# Side-chain recognition between a nanobody and a staphylococcal ribosomal protein

The target, a ribosomal protein from Staphylococcus gallinarum or one domain of it: MNKDQIINFLGLAMRAGKVKTGESVILNDLKKNKLKFVIVASDASENTTKVIKNKCDSNRVPMRIFASRVELGQALGKSERVNIGIYRSRFC

The starting nanobody (VHH): QVQLQESGGGLVQAGGSLRLSCAASGSILGIFFEDWDRQAPGKQRELVATISVDGNTNYADSVKGRFTISRDNAKNTVYLQMNSLKPEDTAVYYCNALIFLASGDIDYYWGQGTQVTVSS

Predicted complex (target, then binder):
């Protein structure tokens, strides 16, 4: 599986309600234990990355850097996006 | 069922080398990320190296220039080549991955860990 295939899957997952984007949404839903994984864009600001990383760490949710903000936005059918939250199955 | 299995750990003298392997098995459609983490006794788990699906790599500062992560897609196996080993590298090394399953789910998997011990 290549990068384009994963980006296409994120788009399908978005339409199926399995992922969301938005810093406030993700930070709130991390606190509610709704997320199992977080993706942050490689070109997100240092402050944005640090805030999300700290919240993921405190809630024991893995976080990884993947793609650019333009690529993540295009994956989800949106403008630039710096983050994607992947949801546990019972919350989607 | 998906499993990640680490191998290649052991006891090695400082300055030596080891190559860790992480083999993925099960009904896998694809792998988003593959990482090596480590945890020394009494310390927090830390990210050592990551390889993205497009082959881009990133390393913790403490291992840059000494460790190399690579992937063999035909074998669903990720490697960590560890050179110039130091006693500070002593830890249990875990592979982990975010995996797209043939069932259509996305899940995060950890291996069981392999011990690396570097004596001075």
């Amino acid at each position: 599986m290549n990068k384009d295939q994963i980006i296409n899957f994120l788009g399908l997952a978005m339409r199926a309600g399995k992922v969301k984007t938005g810093e406030s949404v993700i930070l709130n839903d991390l606190k509610k234990n709704k997320l199992k994984f977080v993706i942050v864009a490689s070109d997100a600001s240092e402050n944005t990355t640090k805030v999300i990383k700290n919240k993921c760490d405190s809630n024991r949710v893995p976080m990884r850097i993947f793609a650019s903000r333009v690529e993540l936005g295009q994956a989800l059918g949106k403008s630039e996006r710096v983050n994607i939250g992947i949801y546990r199955s019972r919350f989607c | 069922q998906v499993q990640l299995q680490e191998s290649g750990g052991g006891l090695v003298q400082a300055g030596g080398s080891l190559r860790l392997s992480c083999a993925a098995s099960g009904s896998i459609l694809g792998i988003f990320f593959e990482d090596w983490d480590r945890q020394a006794p009494g310390k927090q788990r830390e990210l050592v190296a990551t390889i993205s699906v497009d082959g881009n790599t990133n390393y913790a500062d403490s291992v840059k220039g000494r460790f190399t992560i690579s992937r063999d897609n035909a074998k669903n196996t990720v490697y960590l080549q560890m050179n110039s080993l130091k006693p500070e590298d002593t830890a249990v090394y875990y592979c982990n991955a975010l995996i797209f399953l043939a069932s259509g789910d996305i899940d995060y998997y950890w291996g069981q860990g392999t011990q690396v011990t570097v004596s001075s």

Residues are numbered sequentially along each chain, not by an antibody scheme. All structures and binding effects described here were model predictions, and experiments might show otherwise.

The site on the target combined two nonpolar surfaces. One was formed by M1 and the helical residues I6 and F9, the other by the strand residues F37 and I86 with nearby P62 and F66. The target's basic residues K18, K36 and R64 formed salt bridges with the starting nanobody's D105, D107 and D35, respectively. Each round was compared with the parent sequence, the best design up to that point.

## 1. D107W

Nanobody D107, in CDR3, paired with target K36. Its mutation to tryptophan was predicted to be damaging, and the parent was kept. The variant could not be placed reliably on the target. Trading a carboxylate for a bulky, neutral ring probably cost the charge pairing and may have crowded the lysine.

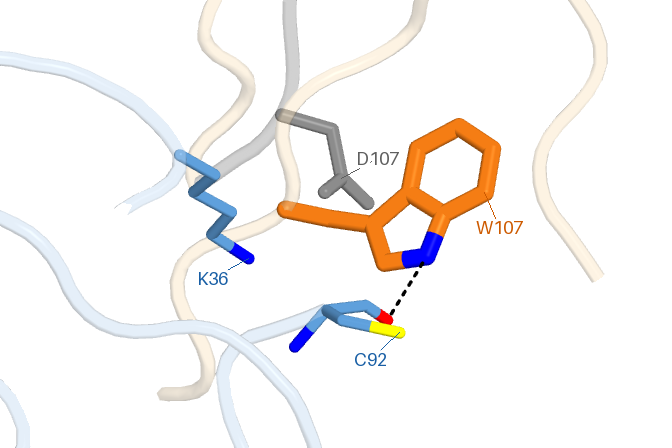
D107W beside target K36 and C92, with the old side chain in gray, the new one in orange and target residues in blue. In every panel, a dashed line is a polar contact in that particular model; some don't hold up in repeat predictions, and the text doesn't count them.

## 2. D35E

In CDR1, D35 made a salt bridge to target R64. Glutamate was predicted to be tolerated, with no real gain, so aspartate stayed. E35 preserved the bridge, although nanobody F33 lost contact with target F66. The long, flexible arginine could apparently accommodate an acid of either length.

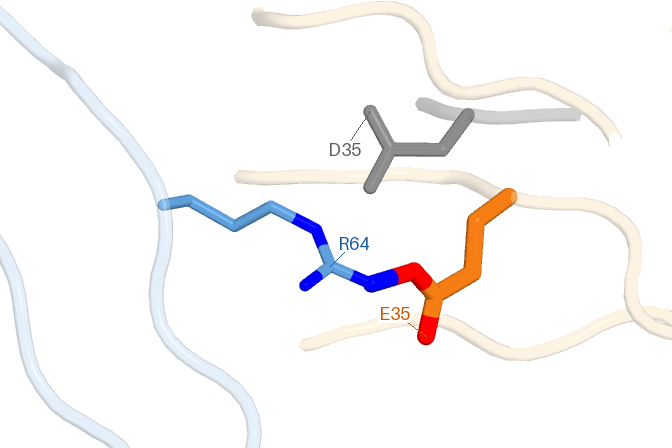
D35E with target R64.

## 3. F32L, F100W and D107T

These mutations replaced F32, which lay against target I6; F100, which met target M1 and F9; and D107, the partner of target K36. The combination scored below the parent and was dropped. No dependable binding pose emerged. Loss of the acid at 107 was a plausible contributor, as in round 1, but the effects could not be separated.

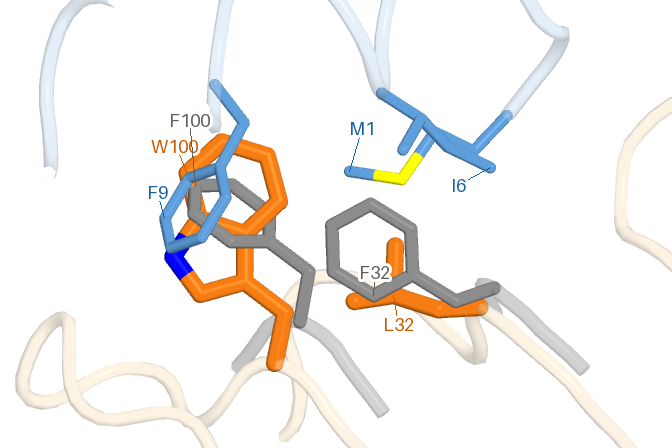
F32L and F100W with target M1, I6 and F9.

## 4. F32K, F33I and D35L

All of these changes fell in CDR1, where F32 touched target I6, F33 rested on target F37, R64 and F66, and D35 paired with R64. The variant underperformed in silico and was set aside. Its position on the target was uncertain. A charge introduced beside a nonpolar residue, a missing aromatic ring or a forfeited salt bridge could each have contributed.

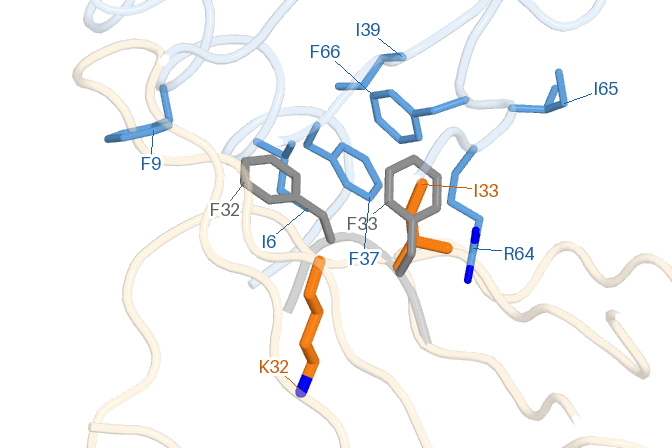
F33I and F32K, with the variant laid onto the earlier design's pose, near target I6, F9, F37, I39, R64, I65 and F66.

## 5. F32I

Here F32, the CDR1 contact for target I6, was mutated alone. Isoleucine was predicted to be advantageous, and the variant became the parent sequence. I32 still met I6, while nanobody L47 gained contact with target R64 and nanobody L98 with target I86. A compact, branched side chain may have let the surfaces settle closer together. Leucine had been tried only alongside other mutations, so its own merit remained unknown.

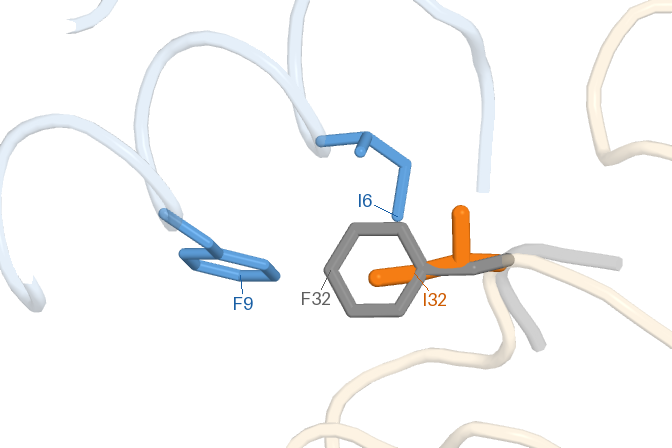
F32I with target I6 and F9.

## 6. Y108G

The ring of CDR3 residue Y108 lay against target F37 and P62, and the residue also hydrogen-bonded to target R64. With glycine there, the design scored far below the parent, which was retained. No trustworthy complex was obtained. In this sequence, nothing seemed to compensate for the lost ring and the added backbone flexibility.

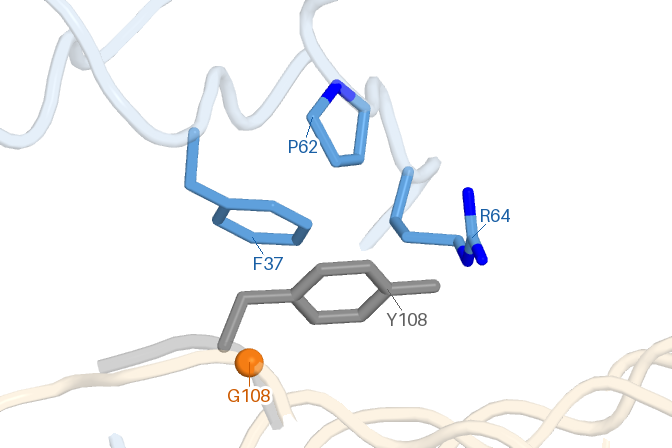
Y108G with target F37, P62 and R64.

## 7. L98M

L98, in CDR3, contacted the target's strand residues F37 and I86. The methionine variant was inferior by the score and was not adopted. Its binding mode was left unresolved. Both side chains are nonpolar and similar in size, suggesting that leucine's particular shape mattered here.

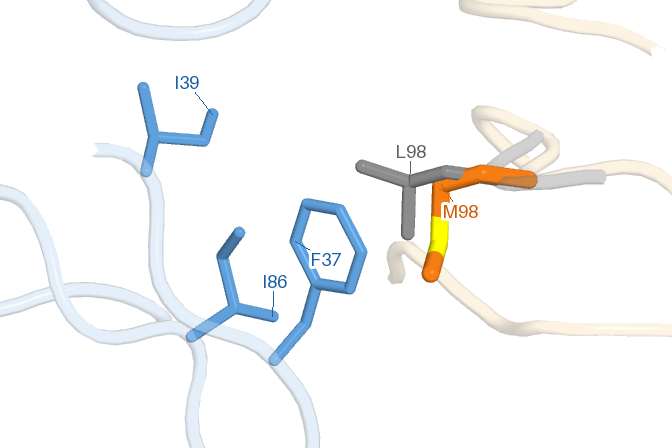
L98M with target F37, I39 and I86.

## 8. V53S

From CDR2, V53 reached target M1, N2, I6 and F66. Serine scored about level with it, and the parent stood. S53 kept only the contact with I6, so the others apparently contributed little.

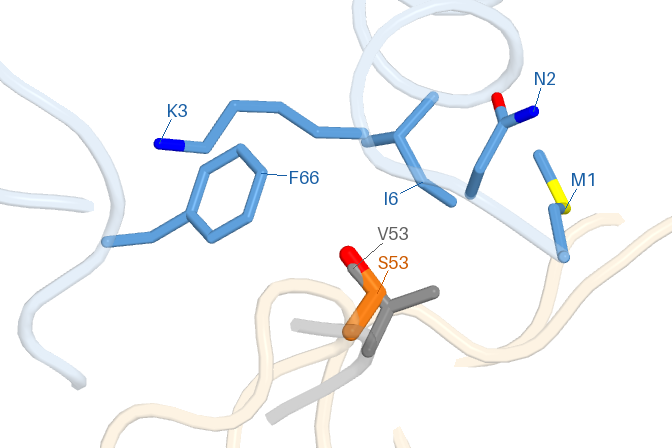
V53S with target M1, N2, K3, I6 and F66.

## 9. S52L, L98I and D105Q

Before these mutations, S52 in CDR2 grazed target F66, L98 met target F37 and I86, and D105 in CDR3 paired with target K18. Together they were predicted to be severely damaging and were discarded. The model found no convincing arrangement of the chains. Altered branching at 98 could have been responsible, in keeping with round 7, but so could added bulk at 52 or the lost charge at 105.

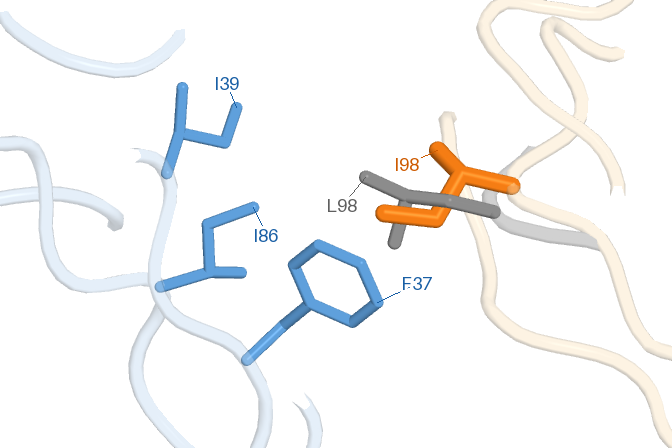
L98I, with the variant laid onto the earlier design's pose, near target F37, I39 and I86.

## 10. L29A

L29, in CDR1, leaned on target F9. Shortening it to alanine was predicted to be tolerated but brought no benefit, and leucine remained. A29 still reached F9, which suggested that this contact did not need a large side chain.

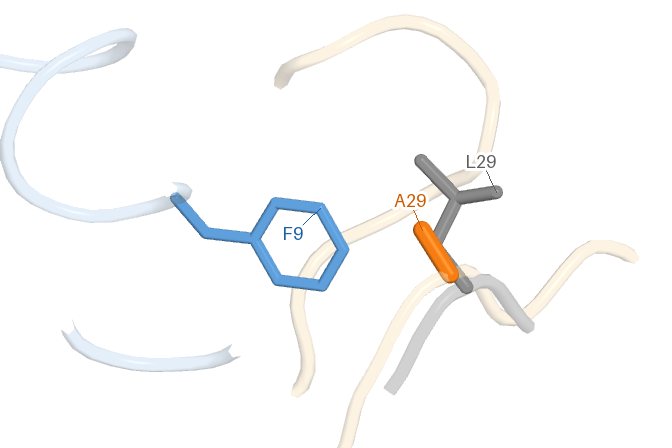
L29A with target F9.

## 11. F100N

In the current parent, F100 of CDR3 covered I6, F9 and L10 on the target helix. The asparagine variant underperformed by a wide margin in silico and was rejected. It had no well-defined pose. An amide gives up hydrogen bonds to water when buried, and this nonpolar patch probably offered nothing in return.

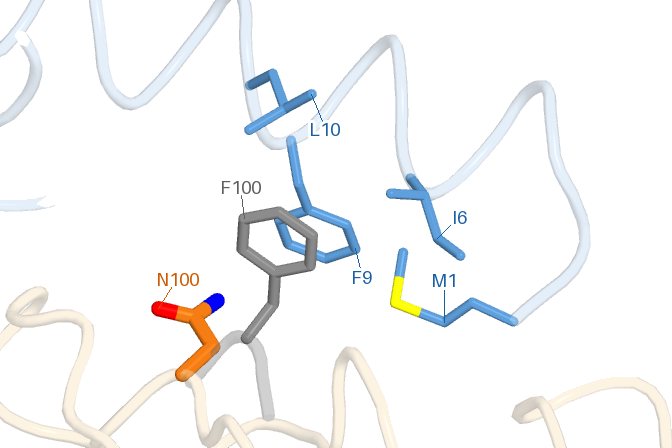
F100N with target M1, I6, F9 and L10.

## 12. D54G, L98F and F100L

D54, in CDR2, lay against target K3 and formed a salt bridge with it. L98 touched target F37 and I86, and F100 touched target I6, F9 and L10. Mutating all of them gave a design far inferior by the score, leaving the parent unchanged. The complex could not be modelled with confidence. A ring at 98 may have been too large, although the lost bridge and the leucine at 100 were not tested separately.

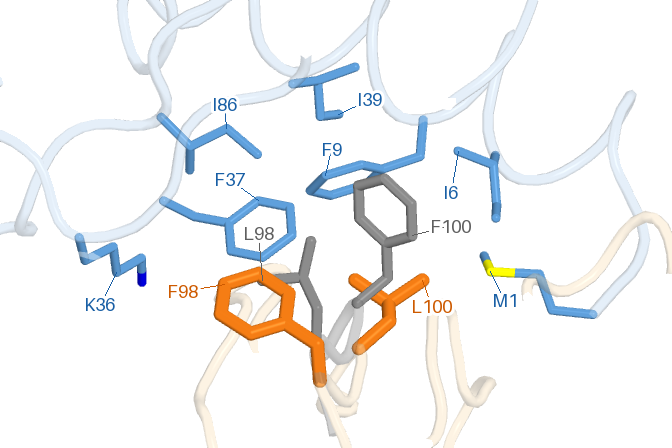
F100L and L98F with target M1, I6, F9, K36, F37, I39 and I86.

## 13. I31S

CDR1 residue I31 only brushed target M1 and I6. Serine made no appreciable difference to the score and was not carried forward. S31 stayed in marginal contact with I6, and nanobody Y108 lost its hydrogen bond to target R64. Neither that bond nor the bulk at 31 appeared essential.

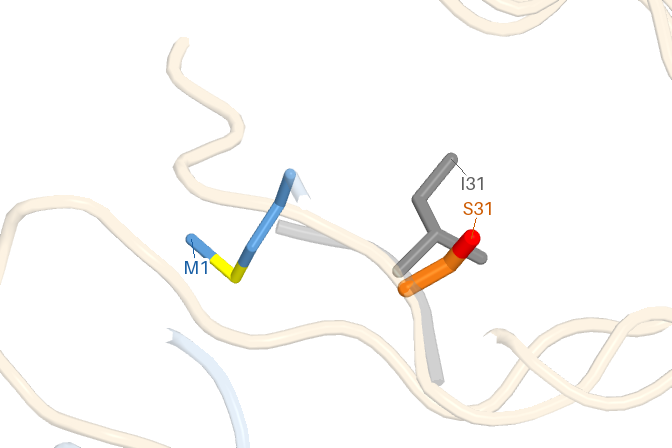
I31S with target M1.

## 14. F100V

This round returned to F100 and its contacts with target I6, F9 and L10. The valine variant far outperformed the parent in silico and replaced it. V100 sat against target M1 and F9, and nanobody I106 now met F9 while nanobody L29 lost it. Unlike asparagine, valine kept the position nonpolar, and its small size may have let CDR3 fit more closely around F9.

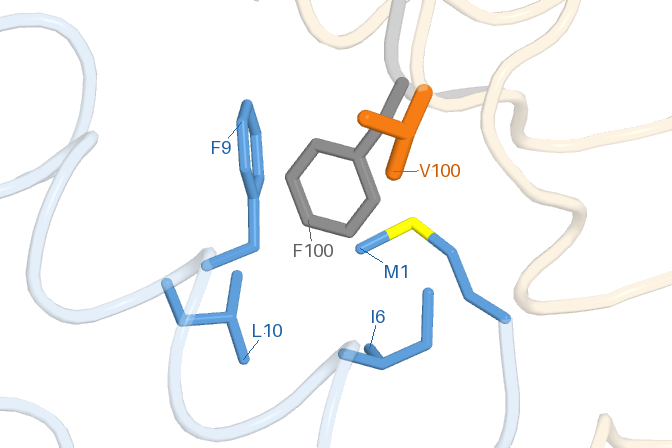
F100V with target M1, I6, F9 and L10.

## 15. V100A

V100, in contact with target M1 and F9, was trimmed to alanine. This scored below the parent, so valine was kept. A100 touched the same residues and nanobody L29 regained F9, but in CDR2, V53 lost contact with target K3 and D54 lost its salt bridge to it. A lone methyl group probably underfilled the space, making valine the best fit among the side chains tried.

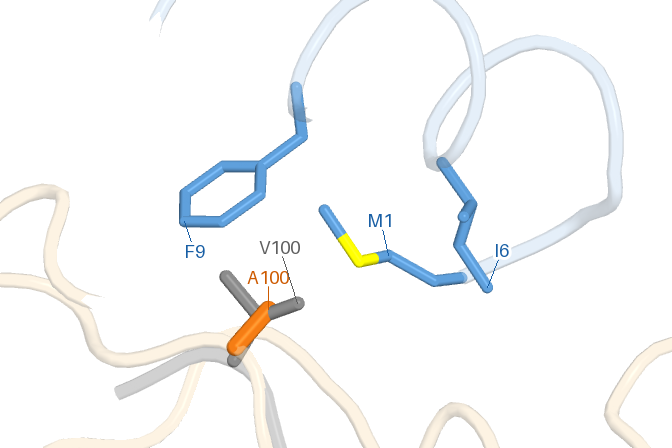
V100A with target M1, I6 and F9.

## 16. D105M

D105 formed the CDR3 salt bridge to target K18. Methionine in its place was predicted to be damaging, and the parent was retained. M105 made only glancing contact with target K18 and S89. In this pose, a charge pair seemed to have been given up for very little nonpolar packing.

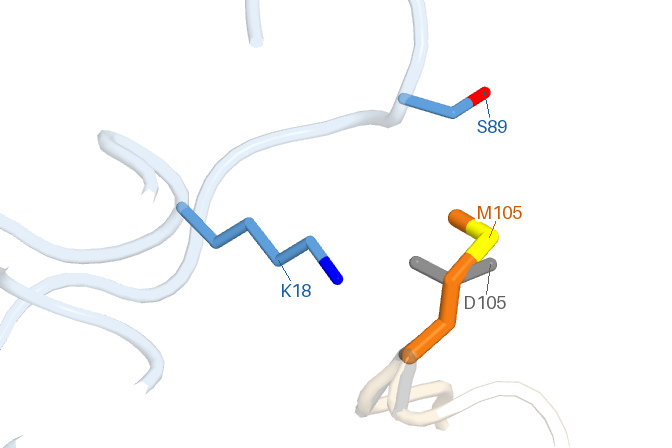
D105M with target K18 and S89.

## 17. S103D, D105M and Y108G

These mutations all lay in CDR3, where S103 skimmed target K18, D105 paired with it, and Y108 rested on target F37 and P62. The combination was superior by the score and became the parent sequence, even though D105M and Y108G had each scored below their parents when tried alone.

The pose shifted. M105 now nestled against target A13, A16 and K18, G108 hydrogen-bonded through its backbone to target K36, and D103 lightly touched target L12 and R90. Elsewhere, nanobody L29, T50 and V53 gained contacts with target F9, R64 and M1, respectively, while V53 left target N2 and K3 and F33 left target I65. Glycine may have allowed the loop to reseat and bring methionine onto the helix alanines, but no single mutation could be credited.

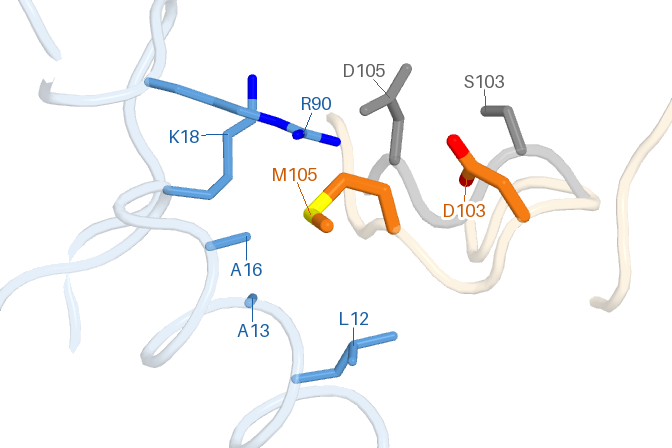
D105M and S103D with target L12, A13, A16, K18 and R90.

## 18. E34M

E34, in CDR1, had no persistent contact with the target. Methionine there was predicted to be highly advantageous and was adopted. M34 made no steady contact either, but nanobody N96 gained a hydrogen bond to target R64 and L98 regained target I86. Nanobody V53 moved from target M1 to F66, which F33 no longer touched. Direct contacts did not explain the gain; methionine may have packed better within the nanobody and steadied its loops.

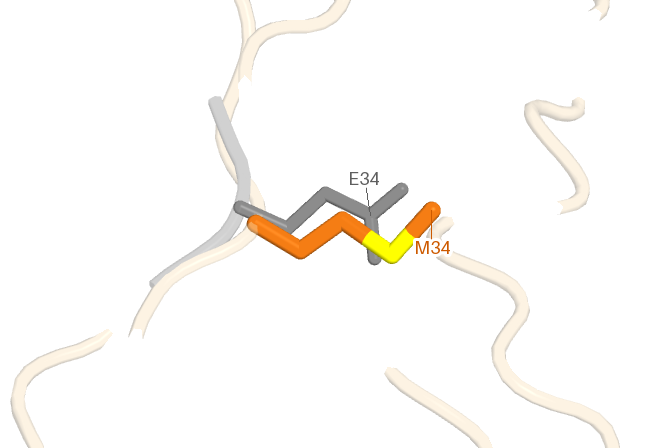
E34M, with no target residue close enough to be drawn.

## The final design and what the target favored

The best design came from round 18 and carried F32I, E34M, F100V, S103D, D105M and Y108G. It scored far above the starting nanobody, and its interface was predicted with confidence.

Its sequence: QVQLQESGGGLVQAGGSLRLSCAASGSILGIIFMDWDRQAPGKQRELVATISVDGNTNYADSVKGRFTISRDNAKNTVYLQMNSLKPEDTAVYYCNALIVLADGMIDGYWGQGTQVTVSS

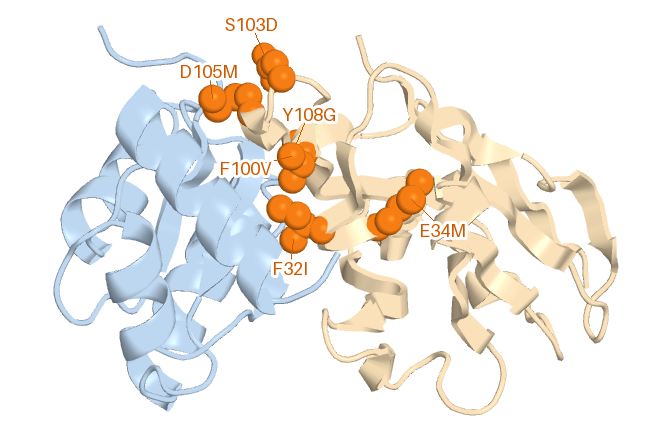
The whole final complex, with the target in pale blue, the nanobody in pale orange and the side chains that differ from the start as orange spheres.

The predictions favored compact, branched, nonpolar side chains against the target helix: nanobody I32 at I6, and V100 at M1 and F9, with I106 alongside at F9 and L10. Position 100 fared worse with phenylalanine, alanine or polar asparagine. Target F37 was covered by nanobody F33 and L98, and every variant that replaced this leucine scored lower. Nanobody positions 29, 31 and 53 tolerated smaller residues.

The target's basic residues were best met by acids. In the final model, nanobody D35 and framework D37 paired with target R64, supported by a hydrogen bond from N96, while D107 bridged target K18 and K36. Glutamate served about as well at 35, but variants without an acid at 35 or 107 underperformed, although only D107 was tested alone in this way.

Finally, the predictions argued against introducing D105M or Y108G singly, favoring them only in combination with each other and S103D, in the shifted pose. They also favored methionine over glutamate at nanobody position 34, which appeared to shape the interface without touching the target.